The binder covers one continuous patch of a predicted nucleotidyltransferase from bacteria. The patch combines a helix with an oily stripe and charged flanks, a loop rich in small and acidic residues, and a short stretch of strand. The binder is a small protein that lays two helices across it. None of what follows has been tested in the laboratory: structures and outcomes alike are computed predictions.

Target sequence: MNHGLSEKTVEEIKGIFREHAEIDQAILYGSRAKGSYDAGSDIDIALVGNSLSLKDLLQIRIEIESLNLPYTVDLVLYHNIQSQDLIDHMNRVGRVIYDRDSRVK

Starting binder sequence: SKEEILEEIIERMILVEMLKMLLKKRNEEDEKEGDEEDEEIKRMHMRRRRRAIEELEELFNFLMELYIEVLNQ

Co-folded model of the target and the binder:
């Protein structure tokens, strides 16, 4: 995988996202999206969903931490991003790893 | 209603505390010398968790101040 994560790890995280109908998409960004990661790199994910709240974010963080992954997962709400540099980065290298309407898998 | 707003604030504070506890537990587990694989990577994740704990403490304080403001309305 060019983001350095196993299919099992990605599926565990996506399994959590599936339980939250407020999530429309999850976008992987940062060093793993660019391919410039190392073993200690964060998993940087932006959650897309207009109805996502702070409560949702905290609950999702708790659920992900309970997976006991050997990574730190950093979650942000896409609609809260104010940094143009971050928006530009995600537009260039961001990877949609979860899409609520994608039933192919 | 005022009561519903106060309840939502408390719920968020509880979630903040739950997340802080999970992060602290993971840091305590990483401090143990049992099955040590890569000490530098573990120390990096421990630092990230400490920073996250500090941010959650700030969020908790903000929620506490908000609770008091709503209570006094």
């Amino acid at each position: 995988m060019n983001h350095g994560l196993s299919e099992k790890t990605v599926e565990e995280i996506k399994g959590i996202f599936r339980e939250h109908a407020e999530i429309d998409q999850a976008i992987l960004y940062g060093s793993r999206a660019k391919g410039s990661y190392d073993a200690g790199s964060d998993i940087d994910i932006a959650l897309v969903g207009n109805s996502l709240s702070l409560k949702d974010l905290l609950q999702i963080r708790i659920e992900i931490e309970s997976l006991n992954l050997p990574y730190t997962v950093d979650l942000v709400l896409y609609h809260n991003i104010q940094s143009q540099d971050l928006i530009d980065h995600m537009n260039r290298v961001g990877r949609v790893i979860y899409d609520r309407d994608s039933r192919v898998k | 209603s005022k009561e519903e707003i106060l309840e939502e604030i408390i719920e968020r504070m509880i979630l903040v505390e739950m997340l802080k506890m999970l992060l602290k537990k993971r840091n305590e587990e990483d401090e143990k010398e049992g099955d040590e694989e890569d000490e530098e990577i573990k120390r990096m994740h421990m630092r990230r968790r400490r920073r996250a704990i500090e941010e959650l403490e700030e969020l908790f304080n903000f929620l506490m101040e908000l609770y008091i403001e709503v209570l006094n309305q």

On the target, the helix offers Leu54, Lys55, Leu58, Ile62 and Glu65, the loops offer Asp38 to Asp42 and Asn68 to Tyr71, and the strand offers Thr72 to Asp74. The binder's first helix lies mainly along the target's helix. Its second helix reaches the acidic loop and the strand. The starting binder is the first parent sequence, and each candidate is compared with the parent sequence of its moment.

Q: If we introduced tryptophan in place of both Arg12 and Arg48, should we expect the binder to improve? Arg12, on the first helix, only grazes the target's Leu54, Lys55 and Leu58. Arg48, on the second, forms a salt bridge with the target's Asp42, touches Thr72 and hydrogen-bonds to the backbone of Gly40.

A: No, a large decline is predicted, and the parent sequence stays. The model finds no reliable placement for this candidate, so there are no new contacts to read. Tryptophan is uncharged and cannot replace Arg48's salt bridge, which may contribute, but the two changes are not separated.

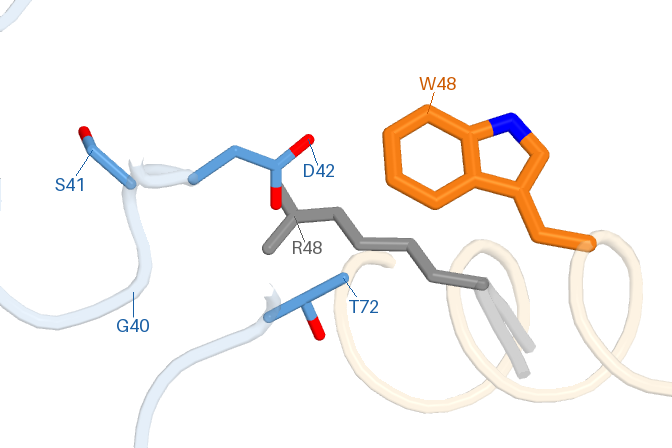
Tryptophan (orange) in place of Arg48 (gray), with the target's Gly40, Ser41, Asp42 and Thr72 in blue. Each close-up shows one of several predicted models, with close polar atoms joined by dashes; the text follows the consensus of the predictions, so the two can differ.

Q: Is binding better after tryptophan in place of Val16, lysine in place of Met18 and tyrosine in place of His45, or not? On the first helix, Val16 rests against the target's Leu58 and Met18 against Ile62. On the second, His45 touches Tyr71 and hydrogen-bonds to Thr72.

A: Not better; it is predicted to be far worse, and the parent sequence is kept. The binder's position on the target becomes uncertain. One plausible factor is lysine's charge, which suits oily Ile62 poorly, though any of the three changes could be responsible.

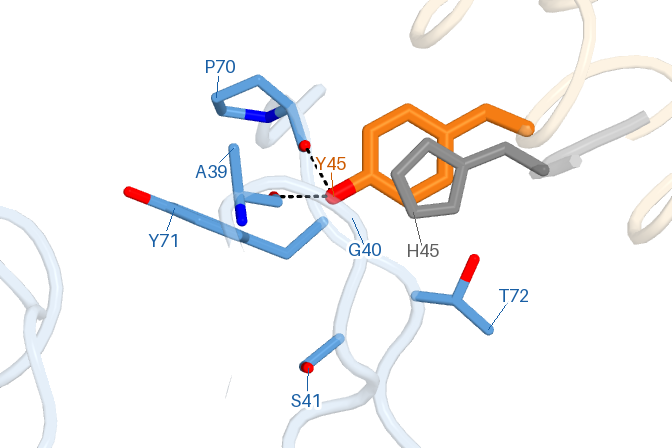
Tyrosine in place of His45, with the target's Ala39, Gly40, Ser41, Pro70, Tyr71 and Thr72.

Q: Are serine in place of Met18, glutamine in place of Arg26 and alanine in place of Ile41 neutral changes as far as binding goes? Met18 meets the target's Ile62. Arg26, near the end of the first helix, pairs with Glu65, hydrogen-bonds to Asn68 and also to the backbone of Leu69. Ile41, on the second helix, covers Ala39.

A: No, together they are predicted to be strongly detrimental, and the parent sequence stands. No trustworthy interface comes out of the model. Glutamine has no charge to pair with Glu65, and this may be part of the loss, alongside the two trimmed oily side chains.

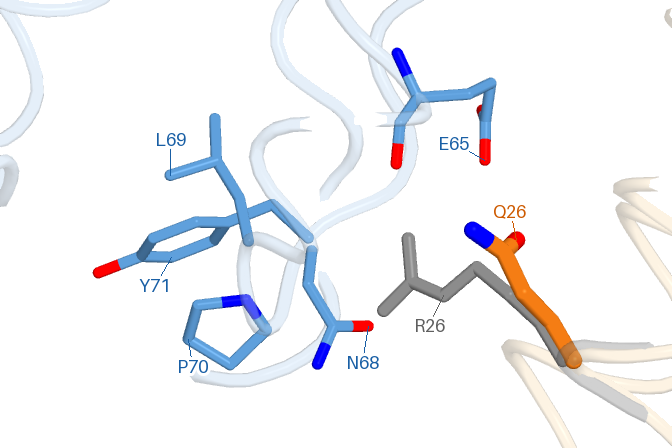
Glutamine in place of Arg26, laid onto the earlier design's pose, with the target's Glu65, Asn68, Leu69, Pro70 and Tyr71.

Q: If we introduced tyrosine in place of Glu11 and asparagine in place of Leu23, should we expect the binder to improve? Both sit on the first helix. Glu11 forms a salt bridge with the target's Lys55, and Leu23 lies against Glu65.

A: No, expect a steep decline, according to the prediction; the parent sequence is unchanged. The model cannot settle this candidate on the surface. Tyrosine lacks the negative charge that answers Lys55, a likely cost, but the asparagine change is not tested apart from it.

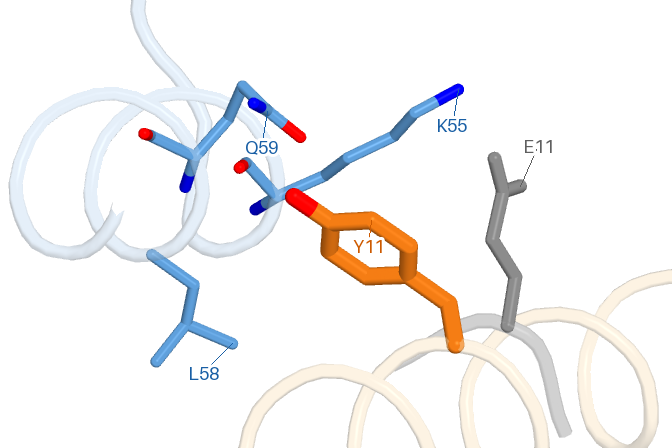
Tyrosine in place of Glu11, laid onto the earlier design's pose, with the target's Lys55, Leu58 and Gln59.

Q: Is binding better after phenylalanine in place of Met18 and leucine in place of Arg48, or not? Met18 touches the target's Ile62, while Arg48 holds Asp42 by a salt bridge and also reaches Gly40 and Thr72.

A: Not better; far worse is the prediction, and the parent sequence remains. Again the modelled placement is unreliable. Leucine gives up the charge that Arg48 offers Asp42, which may hurt here, but the larger side chain at position 18 could matter too.

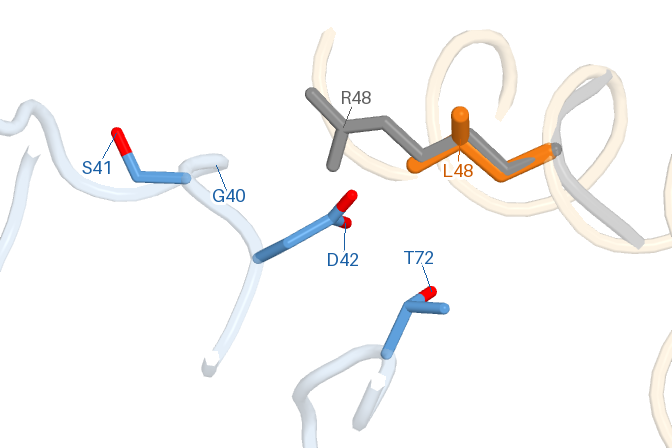
Leucine in place of Arg48, laid onto the earlier design's pose, with the target's Gly40, Ser41, Asp42 and Thr72.

Q: Are aspartate in place of Glu11, phenylalanine in place of Leu23 and methionine in place of Arg48 neutral as far as binding goes? The original residues contact, in turn, the target's Lys55, its Glu65, and its Gly40, Asp42 and Thr72.

A: No, the set is predicted to be severely detrimental, and the parent sequence carries on. The model gives no dependable contacts. Aspartate keeps Glu11's charge, so charge at position 11 cannot be the whole story; methionine's missing charge at position 48 is one candidate cause among several.

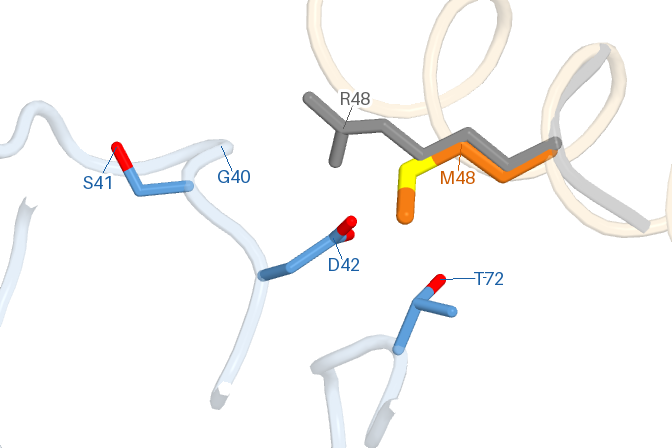
Methionine in place of Arg48, laid onto the earlier design's pose, with the target's Gly40, Ser41, Asp42 and Thr72.

Q: If we introduced glycine in place of Met44, isoleucine in place of Arg48 and glutamine in place of Leu56, should we expect the binder to improve? All three lie on the second helix. Met44 covers the target's Gly40, Arg48 bridges to Asp42, and Leu56 has only slight contact with Leu58.

A: No, a large drop is predicted, so the parent sequence stays in place. The candidate has no well-defined modelled interface. Glycine has no side chain to cover the loop and tends to loosen helices, which may add to the loss of Arg48's charge.

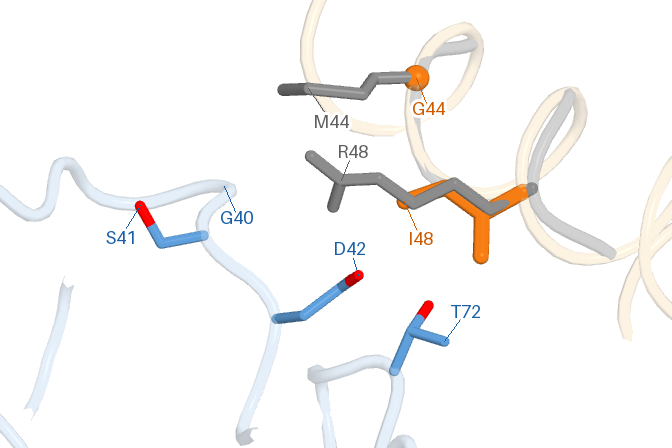
Isoleucine in place of Arg48 and glycine in place of Met44, laid onto the earlier design's pose, with the target's Gly40, Ser41, Asp42 and Thr72.

Q: Is binding better after arginine in place of Met44, valine in place of Arg48 and glutamate in place of Met64, or not? Met44 and Arg48 face the target's acidic loop as before. Met64, farther along the second helix, has no lasting contact with the target.

A: Not better; it is predicted to be worse, and the parent sequence is retained. The binder's placement is too uncertain to show what Arg44 or Val48 would touch. The contacts therefore do not explain the result, nor show which change causes it.

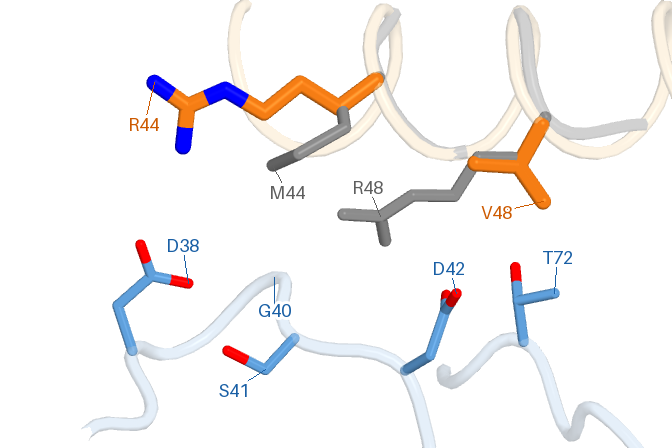
Valine in place of Arg48 and arginine in place of Met44, laid onto the earlier design's pose, with the target's Asp38, Gly40, Ser41, Asp42 and Thr72.

Q: Are alanine in place of Leu15, histidine in place of Leu19 and phenylalanine in place of Leu59 neutral changes as far as binding goes? On the first helix, Leu15 spans the target's Lys55, Leu58 and Ile62, and Leu19 meets Arg61 and Ile62. On the second, Leu59 covers Leu54.

A: No, the combination is predicted to be highly detrimental; the parent sequence holds. The model loses its grip on where the binder sits. Alanine is much smaller than leucine and would cover less of the oily stripe, a probable contributor, though not an isolated one.

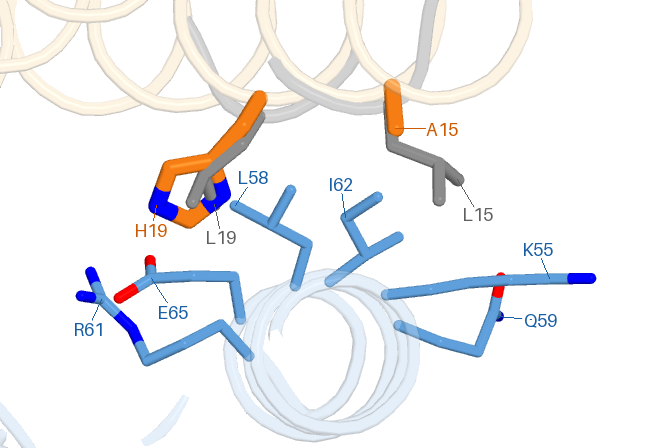
Histidine in place of Leu19 and alanine in place of Leu15, laid onto the earlier design's pose, with the target's Lys55, Leu58, Gln59, Arg61, Ile62 and Glu65.

Q: If we introduced glutamine in place of Leu23, leucine in place of Arg26 and valine in place of Ile41, should we expect the binder to improve? Leu23 lies against the target's Glu65, Arg26 engages Glu65, Asn68 and the backbone of Leu69, and Ile41 covers Ala39.

A: No, a marked decline is expected from the model, and the parent sequence is not replaced. No clear interface survives. Leucine can neither pair with Glu65 nor hydrogen-bond through its side chain, so losing Arg26 may be costly, but three changes share the blame.

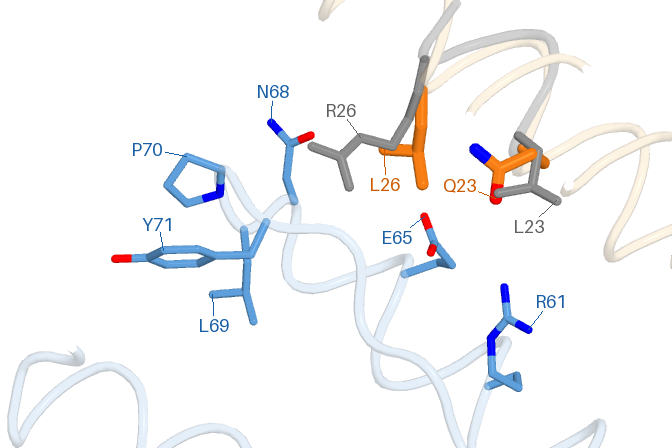
Leucine in place of Arg26 and glutamine in place of Leu23, laid onto the earlier design's pose, with the target's Arg61, Glu65, Asn68, Leu69, Pro70 and Tyr71.

Q: Is binding better after tyrosine in place of Leu15, methionine in place of Glu29 and isoleucine in place of Leu56, or not? Leu15 touches the target's Lys55, Leu58 and Ile62. Glu29, late in the first helix, and Leu56, on the second, make only fleeting contact with Asn68 and Leu58 respectively.

A: Not better; the prediction is far worse, and the parent sequence continues. The modelled placement is unsettled. Tyrosine is bulkier and more polar than leucine and may fit the oily stripe less well, but the other changes leave this open.

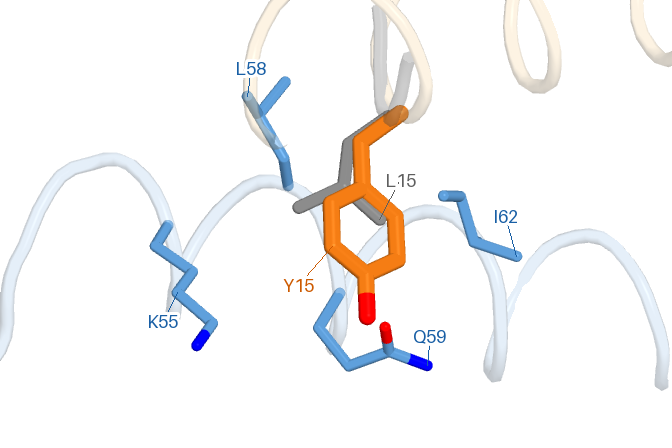
Tyrosine in place of Leu15, laid onto the earlier design's pose, with the target's Lys55, Leu58, Gln59 and Ile62.

Q: Are histidine in place of Arg12 and valine in place of Leu19 neutral as far as binding goes? Both are on the first helix. Arg12 only skims the target's Leu54, Lys55 and Leu58, while Leu19 rests on Arg61 and Ile62.

A: No, the pair is predicted to be strongly detrimental, and the parent sequence stays. The model offers no interface worth interpreting. Valine is oily but smaller than leucine, so reduced cover over Ile62 is a possible reason; histidine's share is unknown.

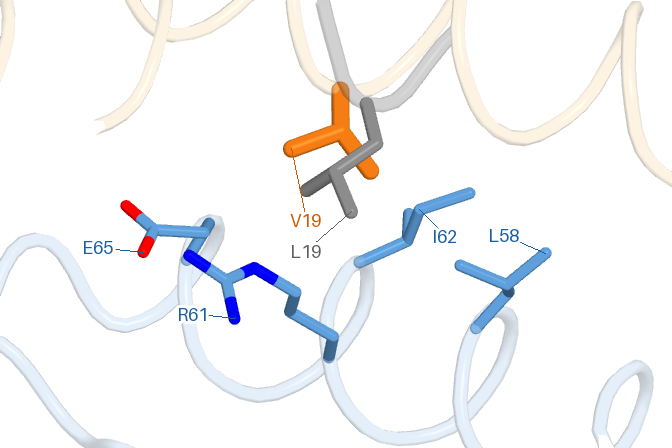
Valine in place of Leu19, with the target's Leu58, Arg61, Ile62 and Glu65.

Q: If we introduced isoleucine in place of Glu17 and alanine in place of Gly34, should we expect the binder to improve? Glu17 is on the first helix and Gly34 in the loop between the helices. Neither has a lasting contact with the target.

A: Yes, improvement is predicted, and this candidate becomes the parent sequence. The new residues do not touch the target steadily either, so the contacts do not explain the gain. An effect within the binder itself is possible, but nothing here demonstrates it.

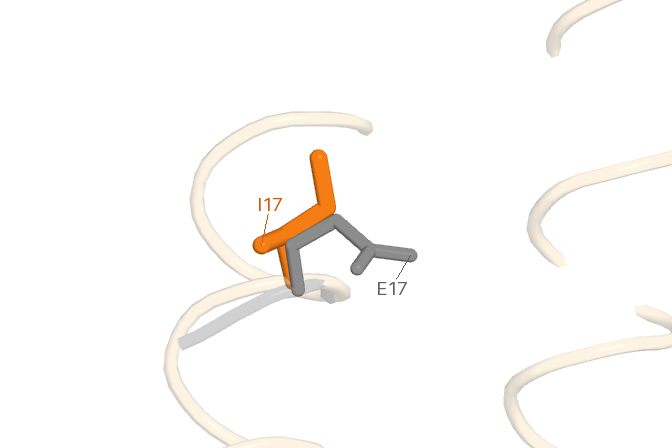
Isoleucine in place of Glu17, with no target residue close enough to be drawn.

Q: Is binding better after glutamate in place of Ile5, arginine in place of Met44 and valine in place of Arg48, or not? Ile5, early in the first helix, does not contact the target. Met44 covers the target's Gly40, and Arg48 holds Asp42 while reaching Gly40 and Thr72.

A: Better, yes, and by a large predicted margin; this is the new parent sequence. Arg44 forms a salt bridge with the target's Asp38 and still covers Gly40. Val48 keeps contact with Thr72, Ile41 now also reaches Gly40, and His45 loses its hydrogen bond to Thr72. Arg44's new charge pairing may make up for the one lost at position 48. The same two changes came with a predicted loss earlier, alongside glutamate at position 64 and in a different parent sequence, so their effect seems to depend on context.

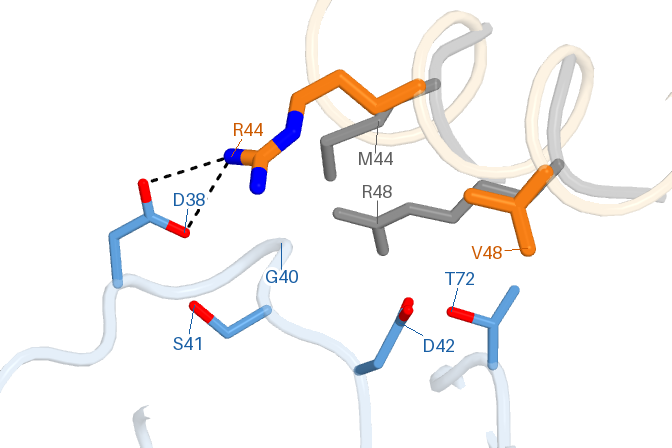
Valine in place of Arg48 and arginine in place of Met44, with the target's Asp38, Gly40, Ser41, Asp42 and Thr72.

Q: Are leucine in place of Ile9, lysine in place of Leu15 and valine in place of Ile41 neutral changes as far as binding goes? Ile9, on the first helix, is clear of the target. Leu15 meets the target's Lys55, Leu58 and Ile62, and Ile41 covers Ala39 and Gly40.

A: No, they are predicted to be greatly detrimental, and the parent sequence is kept. The binder can no longer be placed with confidence. Lysine brings a positive charge towards the target's own Lys55 and a poor match for its oily neighbors, a likely but unisolated cause.

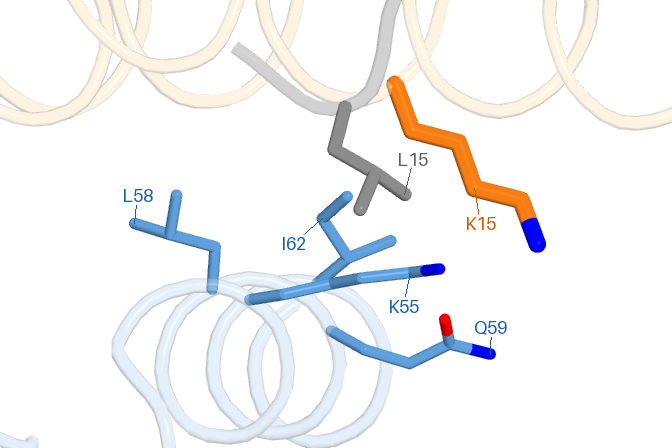
Lysine in place of Leu15, with the target's Lys55, Leu58, Gln59 and Ile62.

Q: If we introduced alanine in place of Glu31, valine in place of Ile41 and arginine in place of Glu69, should we expect the binder to improve? Only Ile41 has steady contacts, with the target's Ala39 and Gly40. Glu31 ends the first helix, and Glu69 lies near the end of the second.

A: No, a large decline is predicted, and the parent sequence stands. The modelled interface dissolves into uncertainty. Valine is slightly smaller than isoleucine and may cover the loop less fully, but that seems a small difference for so large a drop, and the other two changes may matter.

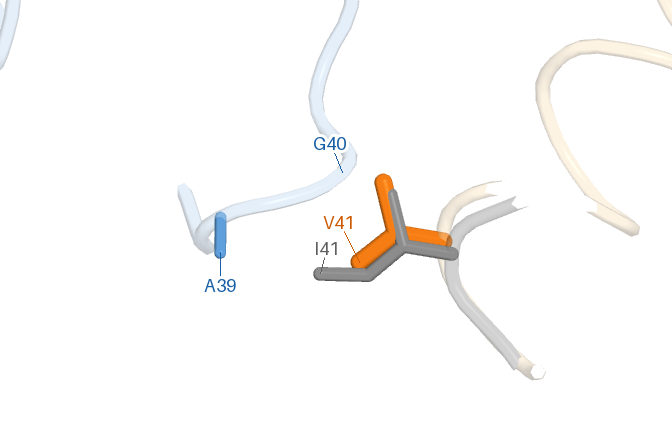
Valine in place of Ile41, laid onto the earlier design's pose, with the target's Ala39 and Gly40.

Q: Is binding better after leucine in place of Arg12, glutamine in place of Ala52 and glutamine in place of Phe62, or not? Arg12 only grazes the target's Leu54, Lys55 and Leu58. Ala52, on the second helix, has a passing contact with Arg61, and Phe62, farther along, has none that lasts.

A: Better, yes, by prediction, and this candidate becomes the parent sequence. Leu12 now rests on Leu54 and Lys55, and the side chain of Gln52 hydrogen-bonds to the backbone of Val73. Arg49 turns to Thr72, while both it and Arg26 give up salt bridges with Glu65; Arg26 also leaves Asn68. Leucine suits oily Leu54 and removes a positive charge near Lys55, which may help, though the gain belongs to the set.

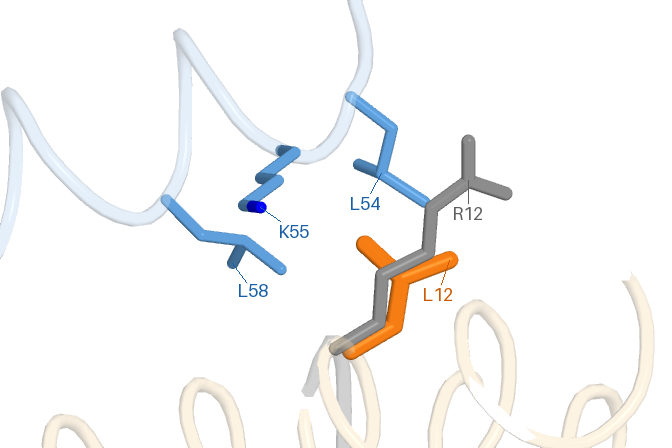
Leucine in place of Arg12, with the target's Leu54, Lys55 and Leu58.

Q: Are tryptophan in place of Met18, glutamine in place of Arg49 and tyrosine in place of Arg51 neutral as far as binding goes? Met18 covers the target's Ile62. On the second helix, Arg49 lies against Thr72, and Arg51 only brushes Asp42 and Asp74.

A: No, they are predicted to be detrimental, and the parent sequence remains. Trp18 still covers Ile62, but Gln49 and Tyr51 hold no steady contact. Arg26 regains its salt bridge with Glu65, and His45 shifts from Thr72 to Gly40, with a hydrogen bond to that residue's backbone. The lost contact with Thr72 may outweigh these gains, though no single change is isolated.

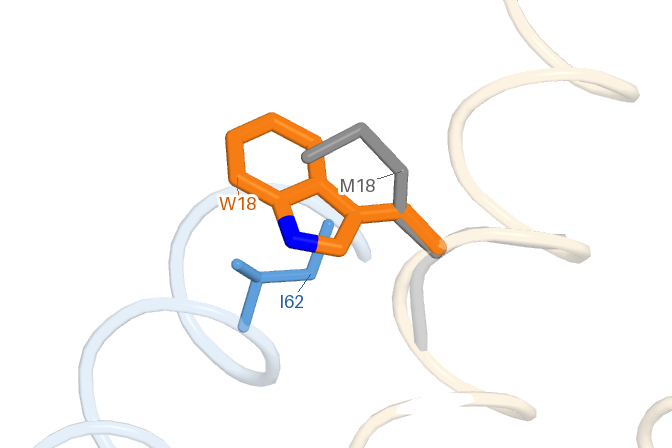
Tryptophan in place of Met18, with the target's Ile62.

Q: If we introduced alanine in place of Arg49 and histidine in place of Leu59, should we expect the binder to improve? Both are on the second helix, where Arg49 touches the target's Thr72 and Leu59 covers Leu54.

A: No, expect a decline, on the model's evidence; the parent sequence is unchanged. Neither new residue keeps a steady contact. His45 leaves Thr72 and Gln52 loses its hydrogen bond to the backbone of Val73, although Arg26 regains Glu65. Histidine is more polar than leucine and a weaker match for Leu54, a probable part of the loss.

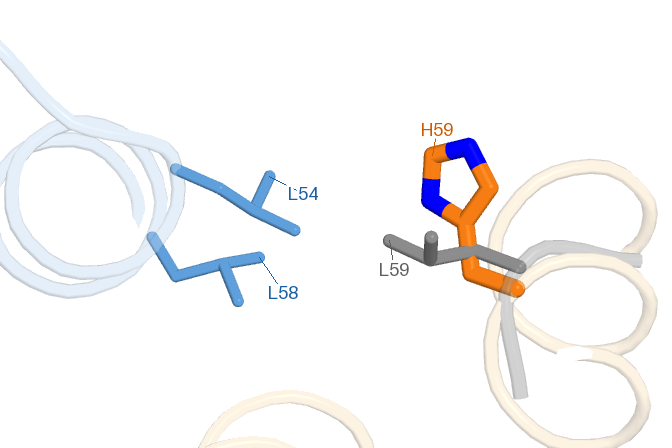
Histidine in place of Leu59, with the target's Leu54 and Leu58.

The overall best is therefore the last parent sequence, which carries the changes at positions 17 and 34, then 5, 44 and 48, then 12, 52 and 62. It is predicted to be far better than the starting binder.

Final binder sequence: SKEEELEEIIELMILVIMLKMLLKKRNEEDEKEADEEDEEIKRRHMRVRRRQIEELEELFNQLMELYIEVLNQ

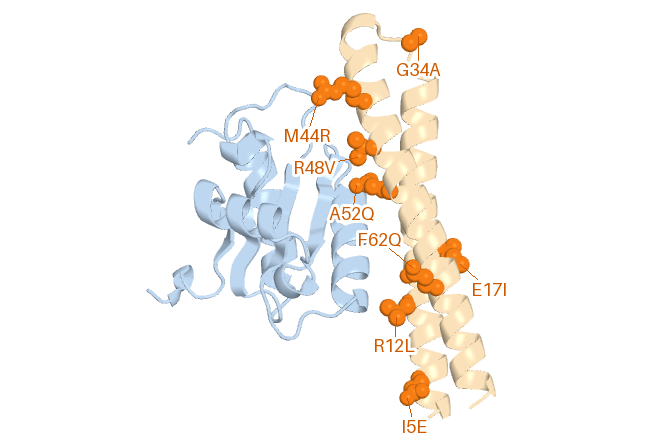
The whole final complex, with the target in pale blue, the binder in pale orange, and the side chains that differ from the start as orange spheres.

Q: What does this target want from a binder?

A: The predictions favor an oily face on the first helix. Leu12, Leu15, Val16, Met18, Leu19, Leu22 and Leu23 line the target's helix from Leu54 to Glu65, and every candidate that altered 15, 16, 18, 19 or 23 fared worse, always in company with other changes. Polar or charged side chains look risky there, and so do oily ones of a different size. At the edges of this face, keep Glu11 for the target's Lys55 and Arg26 for the backbone of Leu69; replacements at either came only with predicted losses.

On the second helix, the predictions favor Ile41 over the target's Ala39 and Gly40, His45 against Tyr71 and Thr72, and Leu59 on Leu54. Near the acidic loop, a positive charge appears useful, but its position can move: Arg44 facing Asp38, with Val48 on Thr72, belongs to the best design, whereas uncharged residues at 48 without Arg44 accompanied large losses. That pair also failed once in other company, so it is no guarantee. Arg49 on Thr72 and Gln52 on the backbone of Val73 complete the strand contacts.

Avoid thinning the oily face, bringing positive charge close to Lys55, or leaving the acidic loop without a positive partner. Because the changes came in groups, these are leanings for each position rather than proofs, and the gains that came with positions 17 and 34, away from the target, remain unexplained.